# Side chain by side chain: a minibinder for XerD

Our target is the catalytic domain of XerD, a tyrosine recombinase from Listeria monocytogenes serotype 4b. The site spans helices, strands and loops, mixing hydrophobic patches with acidic side chains.

Here is the target: GLPKVLNLDDVEKLLSSSDTSTPLGLRDQAMMEILYATGLRVTELVSLKMDDLHLHMGFIQTIGKGDKERIIPLGKTATTVLEKYLEEARPKLRRPKYRNDFVFLNHHGQGLTRQGFWKILKGIAKESGIEKPITPHTLRHSFATHLLENGADLRSVQELLGHADISTTQIYTHVTKLRLKDVYK

And here is our 66-residue starting binder: MTEKEKLFKALELFREYEAADPEEAKKIAEKINEVAKSASEKLKSILNFYFAAIKLSKKRLDRRQR

Predicted structure:
Amino acid sequence: GLPKVLNLDDVEKLLSSSDTSTPLGLRDQAMMEILYATGLRVTELVSLKMDDLHLHMGFIQTIGKGDKERIIPLGKTATTVLEKYLEEARPKLRRPKYRNDFVFLNHHGQGLTRQGFWKILKGIAKESGIEKPITPHTLRHSFATHLLENGADLRSVQELLGHADISTTQIYTHVTKLRLKDVYK
Amino acid sequence: MTEKEKLFKALELFREYEAADPEEAKKIAEKINEVAKSASEKLKSILNFYFAAIKLSKKRLDRRQR
């Protein structure tokens, strides 16, 4: 059968469906933006830790299946949405009882499960009015297709979405050194 | 320049590229392509991905303004 690919209008409907006047709605918006902008698997998304975010340098790091780490560039749109969640919503979701570093939190202040995210996605899809079934695979496939349409070659898409790593330890060390230089200025 | 140094230089240029008007973006893209000339195939793939991602992001912003 034909691949299930959302067009850009459907992507915008989906990514704008959350009620951003609430902390959970801001979270949902940020999760969807990151998921689409990076092609992360759901397990990678819900497992993101604060130390994985390098927003001042424009990327996130992730540990994929099989212990492969990878660096995924993050554009300004996704960065802006994520920063708003981190500044305005995440502090309201944290609970002193749970000392955890997860980026995305449930209403109890814990990290999200894969199943928890699926429930959220089903609600977002319903609110969006999109008739097609929406799954994390649909989003990941749509992003890959949209990248190819915009000049990415197939090798690049395969490498960034889950095949190959650049050593994130070396990149992380370099980012840390740059931060130290900025502090002394 | 090492591969790591090339990556970080390119990331800085991409932030400028994303913010620039079309004429300045062209000049910045040329600078990124100069970094890419000596880059490994893996780094070239990362740079190709990021160019595509920014182009996609700009199309999304244009559609929002309609």

All structures and outcomes here are a model's predictions, so real binding may differ. We compare each candidate with the incumbent, the best design so far. I'll label target residues as such; all others are the binder's.

## A52G+K55R

In helix 3, A52 rests against target L147, N150 and A152, and K55 against target N150. Here's what the pair does: it raises predicted affinity, giving us a new incumbent. R55 adds a hydrogen bond to the backbone of target N150, glycine gives up packing, and L11 and F14 reach target P73. The binder may be settling differently, but neither swap is tested alone.

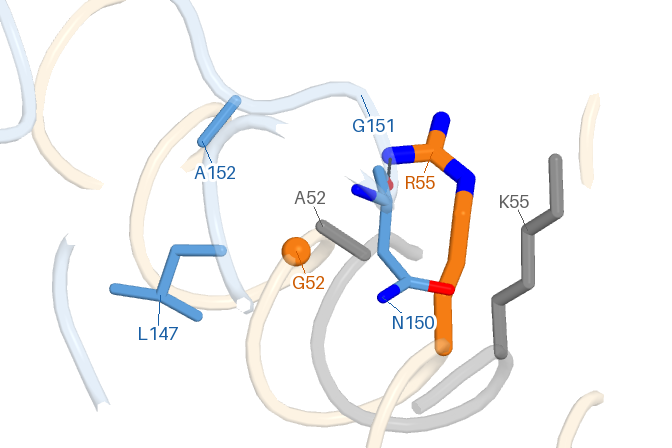
A52G+K55R beside target L147, N150 and A152, with old side chains gray, new ones orange and target residues blue. Each close-up shows one of several predicted models, with close polar atoms joined by dashes; the text counts only contacts that most of the models share.

## N48Q+Y50S

N48 and Y50 hydrogen-bond to the target backbone at D153 and I71, respectively, and the tyrosine covers target I71 through P73. This candidate's predicted affinity comes out far behind the incumbent's. Both bonds disappear. Glutamine may be too long and serine too short, though we can't apportion the loss.

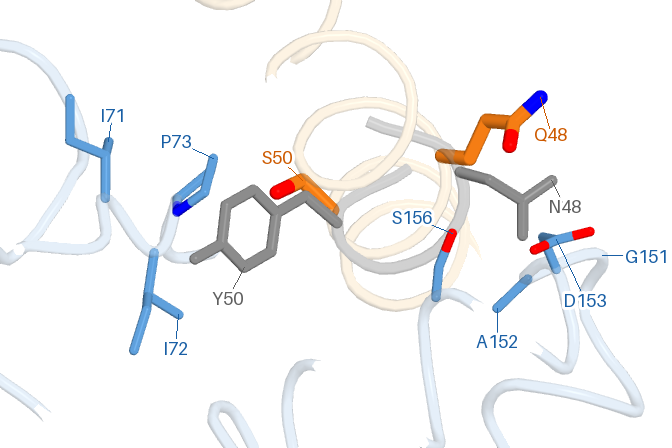
N48Q+Y50S with target I71, P73, D153 and S156.

## R15Q+K37A+S45R

R15 bonds to the backbone of target M57, K37 has no lasting contact, and the backbone of S45 bonds to target S156. Against the incumbent, this candidate ties on predicted affinity and is set aside. R45 gains a salt bridge to target E159 while Q15 loses the hydrogen bond, so the effects may cancel.

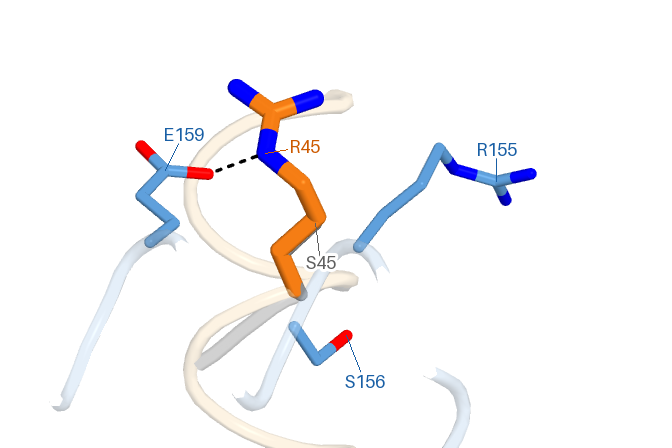
S45R with target R155, S156 and E159.

## R15K+G52A

R15 lies against target M57 and G58, while G52 only grazes target L147, N150 and A152. With these swaps in place, modelled binding is weaker than the incumbent's. K15 bonds to the backbone of target H56 and alanine restores packing, but L11 and F14 leave target P73, which may outweigh that gain.

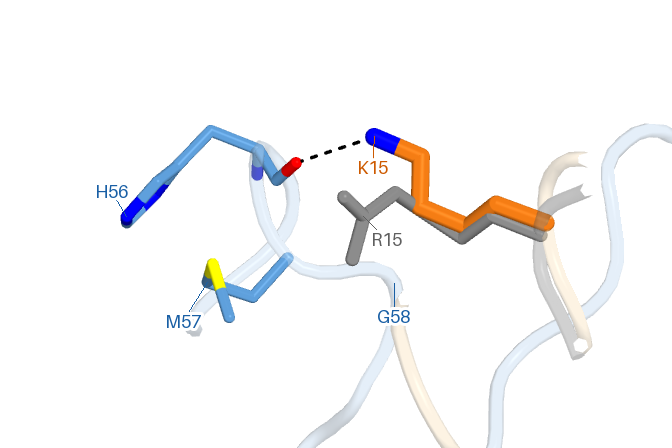
R15K with target H56, M57 and G58.

## N48S+Y50I+L56Y

N48 and Y50 hold their bonds to the target backbone, and L56 nestles against target Y36, F143 and H146. Versus the incumbent, this candidate is predicted to be much the weaker binder. It can't be placed reliably, so we have no contacts to read. Lost hydrogen bonds or a crowded tyrosine are only guesses.

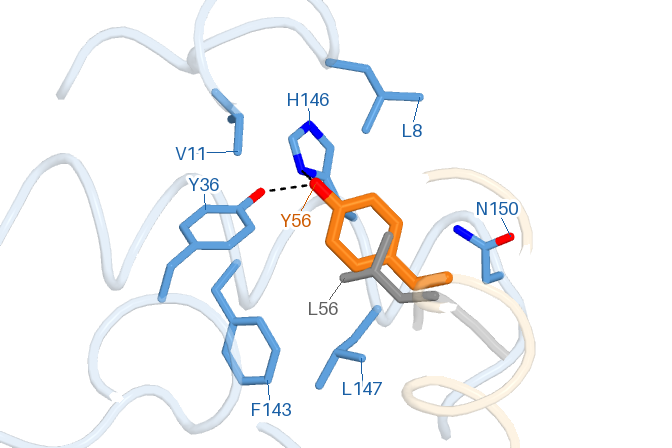
L56Y with target Y36, F143 and H146.

## R15K+S45R+G52A+I54M

R15 and S45 bond to target M57 and S156, G52 skims the patch around target L147, and I54 brushes target P73 through G75. The modelled complex binds slightly more tightly, and this becomes the incumbent. K15 bonds to target H56, R45 pairs with target E159 despite nearby target R155, and A52 and M54 settle against target L147 and G75, respectively. Since R15K+G52A alone loses, the benefit likely involves R45, M54 or both.

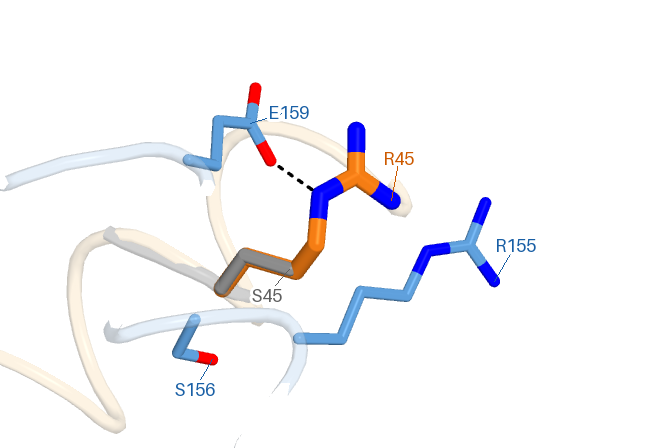
S45R beside target R155, S156 and E159.

## R55K+R64L

R55 bonds to the backbone of target N150, and R64 forms a salt bridge with target E12. Here's what these swaps do: they leave predicted affinity about unchanged, and the incumbent stays. Both interactions go, although K55 still touches target N150, suggesting that neither is essential.

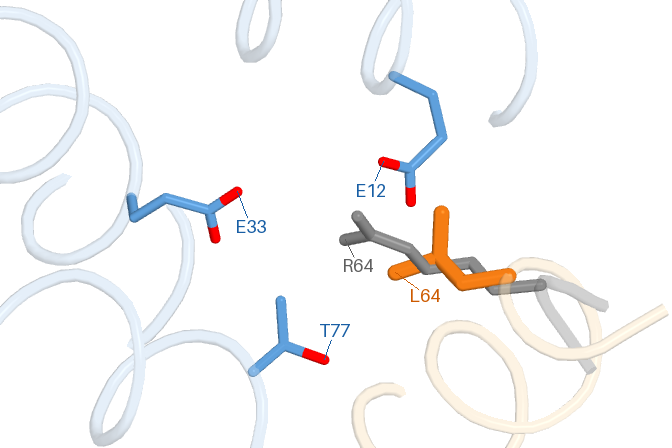
R64L with target E12, E33 and T77.

## F49M+R63F

F49 sits among target L147, S156, V157, L160 and L161, while R63 pairs with target D9. This candidate's computed affinity comes out behind. M49 keeps only target L147, and F63 lies against target D9 and E12. Thinner hydrophobic packing and an uncharged ring beside two acids could each contribute.

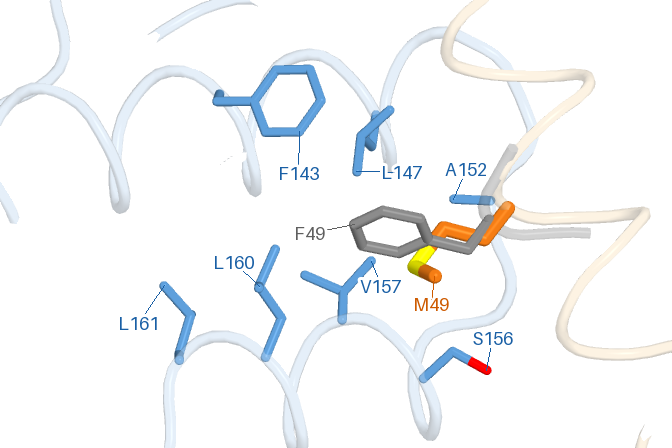
F49M with target L147, V157, L160 and L161.

## L11N+E18Y+R60V

L11 touches target F59 and P73, E18 bonds to the backbone of target K76, and R60 bridges target E12 and E33. Against the incumbent, this candidate loses heavily on predicted affinity. The model finds no trustworthy arrangement for it. Plausibly, turning a greasy contact polar while removing two charged side chains costs too much.

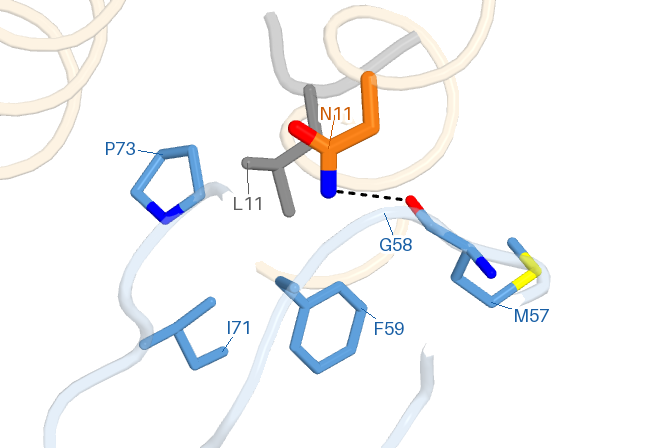
L11N with target F59, I71 and P73.

## K37A+F49V+R55K

K37 has no stable partner on the target, F49 occupies the patch around target L160, and R55 bonds to target N150. With these swaps in place, predicted binding is slightly stronger, so we carry all three forward. V49 retains target S156, V157 and L160, and K55 keeps the backbone bond. Y50 now reaches target L160, perhaps because valine leaves room.

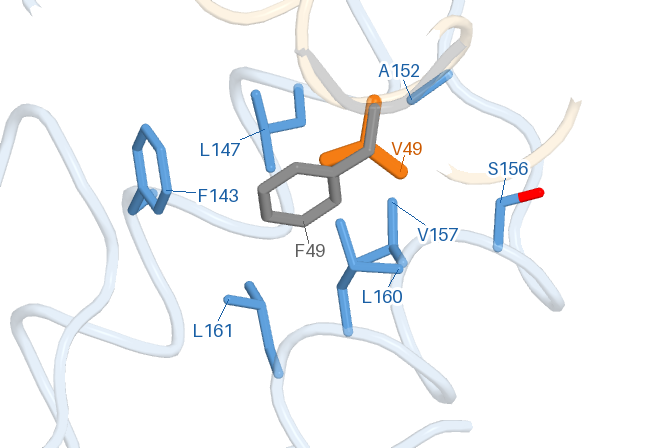
F49V with target S156, V157 and L160.

## I46N+A52G+M54I

I46 makes no lasting contact, A52 meets target L147, N150 and A152, and M54 covers target P73 and G75. Versus the incumbent, this is expected to be the weaker binder. All three new residues merely graze the target, so lost packing is a plausible cause. Yet our first candidate gains with glycine at 52, so context probably matters.

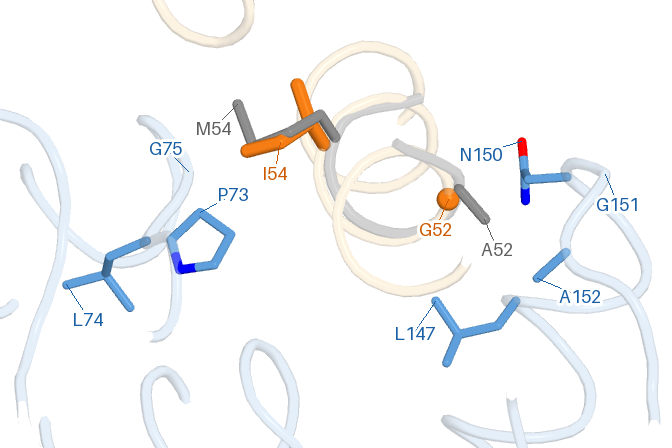
A52G+M54I with target P73, G75, L147 and N150.

## L11W+K42I+R45K+I46V

L11 touches target F59 and P73, K42 sits near the like charge of target K68, R45 pairs with target E159, and I46 has no regular partner. The modelled complex binds about as tightly as the incumbent, which stays. W11 adds target I71, I72 and Y172, V46 reaches target T168, K45 keeps the salt bridge, and I42 removes the like charge. Contacts lost by F14, K15 and Y50 may offset all this.

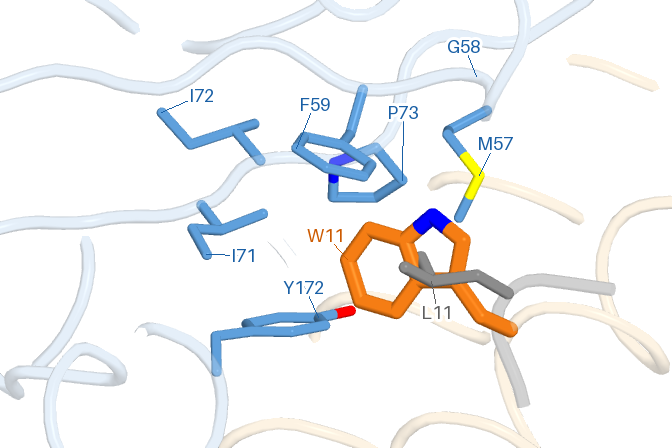
L11W with target F59, I71, P73 and Y172.

## R45S+V49F+M54I+K59I

R45 pairs with target E159, V49 touches target V157 and L160, M54 covers target P73 and G75, and K59 bonds to target N150. Here's what these swaps do: they sharply lower predicted affinity. F49 reaches more of its patch, but the salt bridge, the lysine's bond and the packing against target G75 vanish. Earlier incumbents carry S45, F49 and I54, so suspicion falls on K59I or the combination.

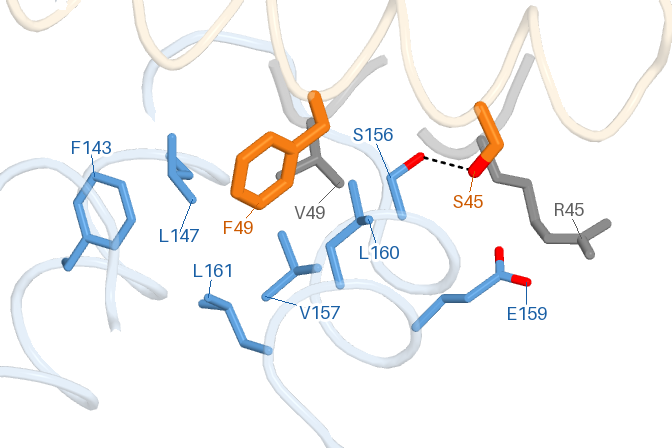
R45S+V49F with target F143, S156, E159 and L160.

## Y17F+I28V+S40D

None of these residues keeps in contact with the target. The candidate's predicted affinity comes out even, and we keep the incumbent. The replacements also stay off the interface, which probably explains the tie.

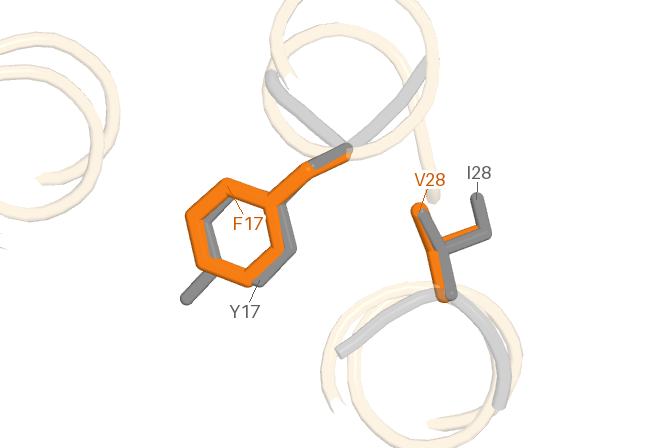
Y17F+I28V, with no target residue near enough to draw.

## A52G+K59I

A52 rests against target L147, N150 and A152, and K59 bonds to target N150. With this pair in place, computed binding is weaker. Both replacements make only glancing contact, and R45 loses its salt bridge. Isoleucine's side chain can't hydrogen-bond, which fits both losses involving K59I, though that swap is never isolated.

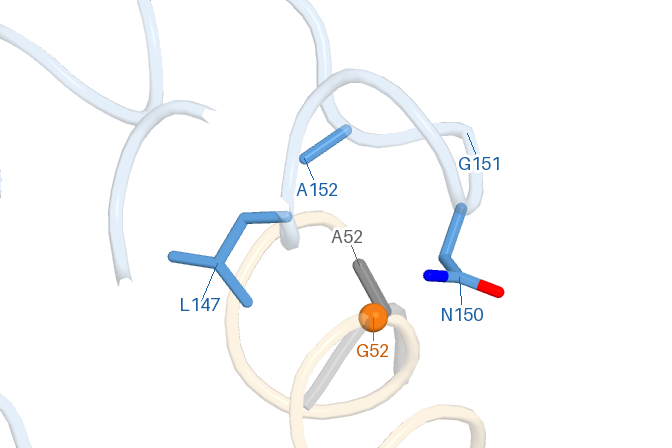
A52G with target L147, N150 and A152.

## K15Q+E18V

K15 and E18 bond to the target backbone at H56 and K76, respectively. Against the incumbent, this candidate ties on predicted affinity and isn't kept. Q15 bonds to target G58 instead, and V18 hardly reaches target K76. New contacts from E3 and K4 to target V175 may compensate.

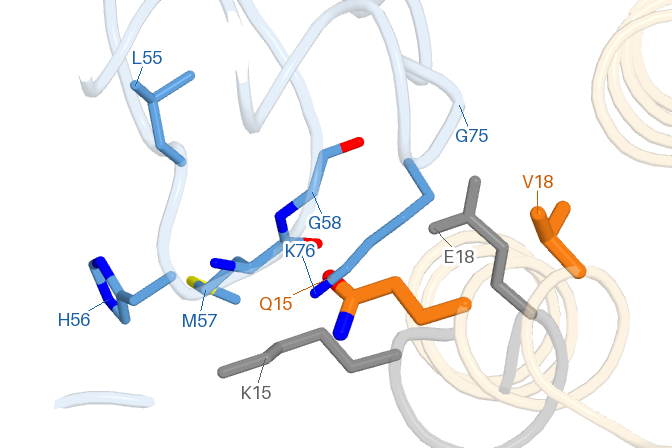
K15Q+E18V with target H56, G58 and K76.

## R15K+K37A+S45R+F49V+I54M

These are the net swaps in our best design, the K37A+F49V+R55K candidate. It is predicted to bind far better than the start, with a confidently modelled interface.

Here is its sequence: MTEKEKLFKALELFKEYEAADPEEAKKIAEKINEVAASASEKLKRILNVYFAAMKLSKKRLDRRQR

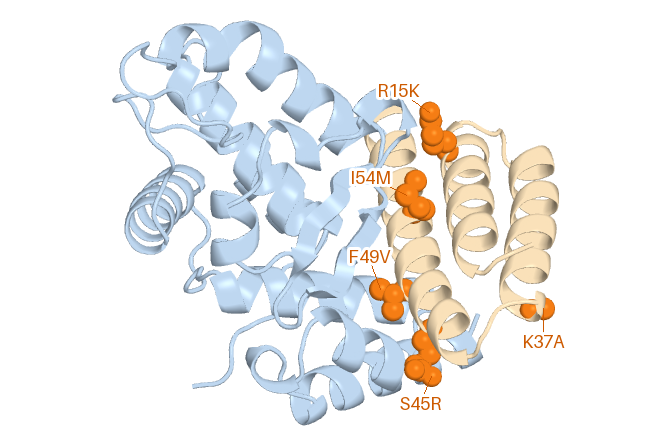
The final complex, with the target pale blue, the binder pale orange and side chains that differ from the start as orange spheres.

So what does this target want? The predictions favor an interface built on helix 3, supported by hydrophobic helix 1 residues such as L11 against target F59 and P73. They favor asparagine at 48 and tyrosine at 50 to bond with the target backbone, leucine at 56 against the aromatic patch, and arginine at 60 facing target E12 and E33. Candidates that disturb these fare far worse, although always with several swaps at once.

Around that core, the predictions lean toward a positive charge at 45 for target E159, valine or phenylalanine at 49, a small residue at 52, methionine at 54, and lysine at 59 for target N150. Positions 15, 55 and 64 look more forgiving. They argue against stripping polar anchors from the core, or using glycine at 52 while also giving up contacts at 54 or 59. And a bigger side chain that touches more of XerD doesn't necessarily improve predicted binding.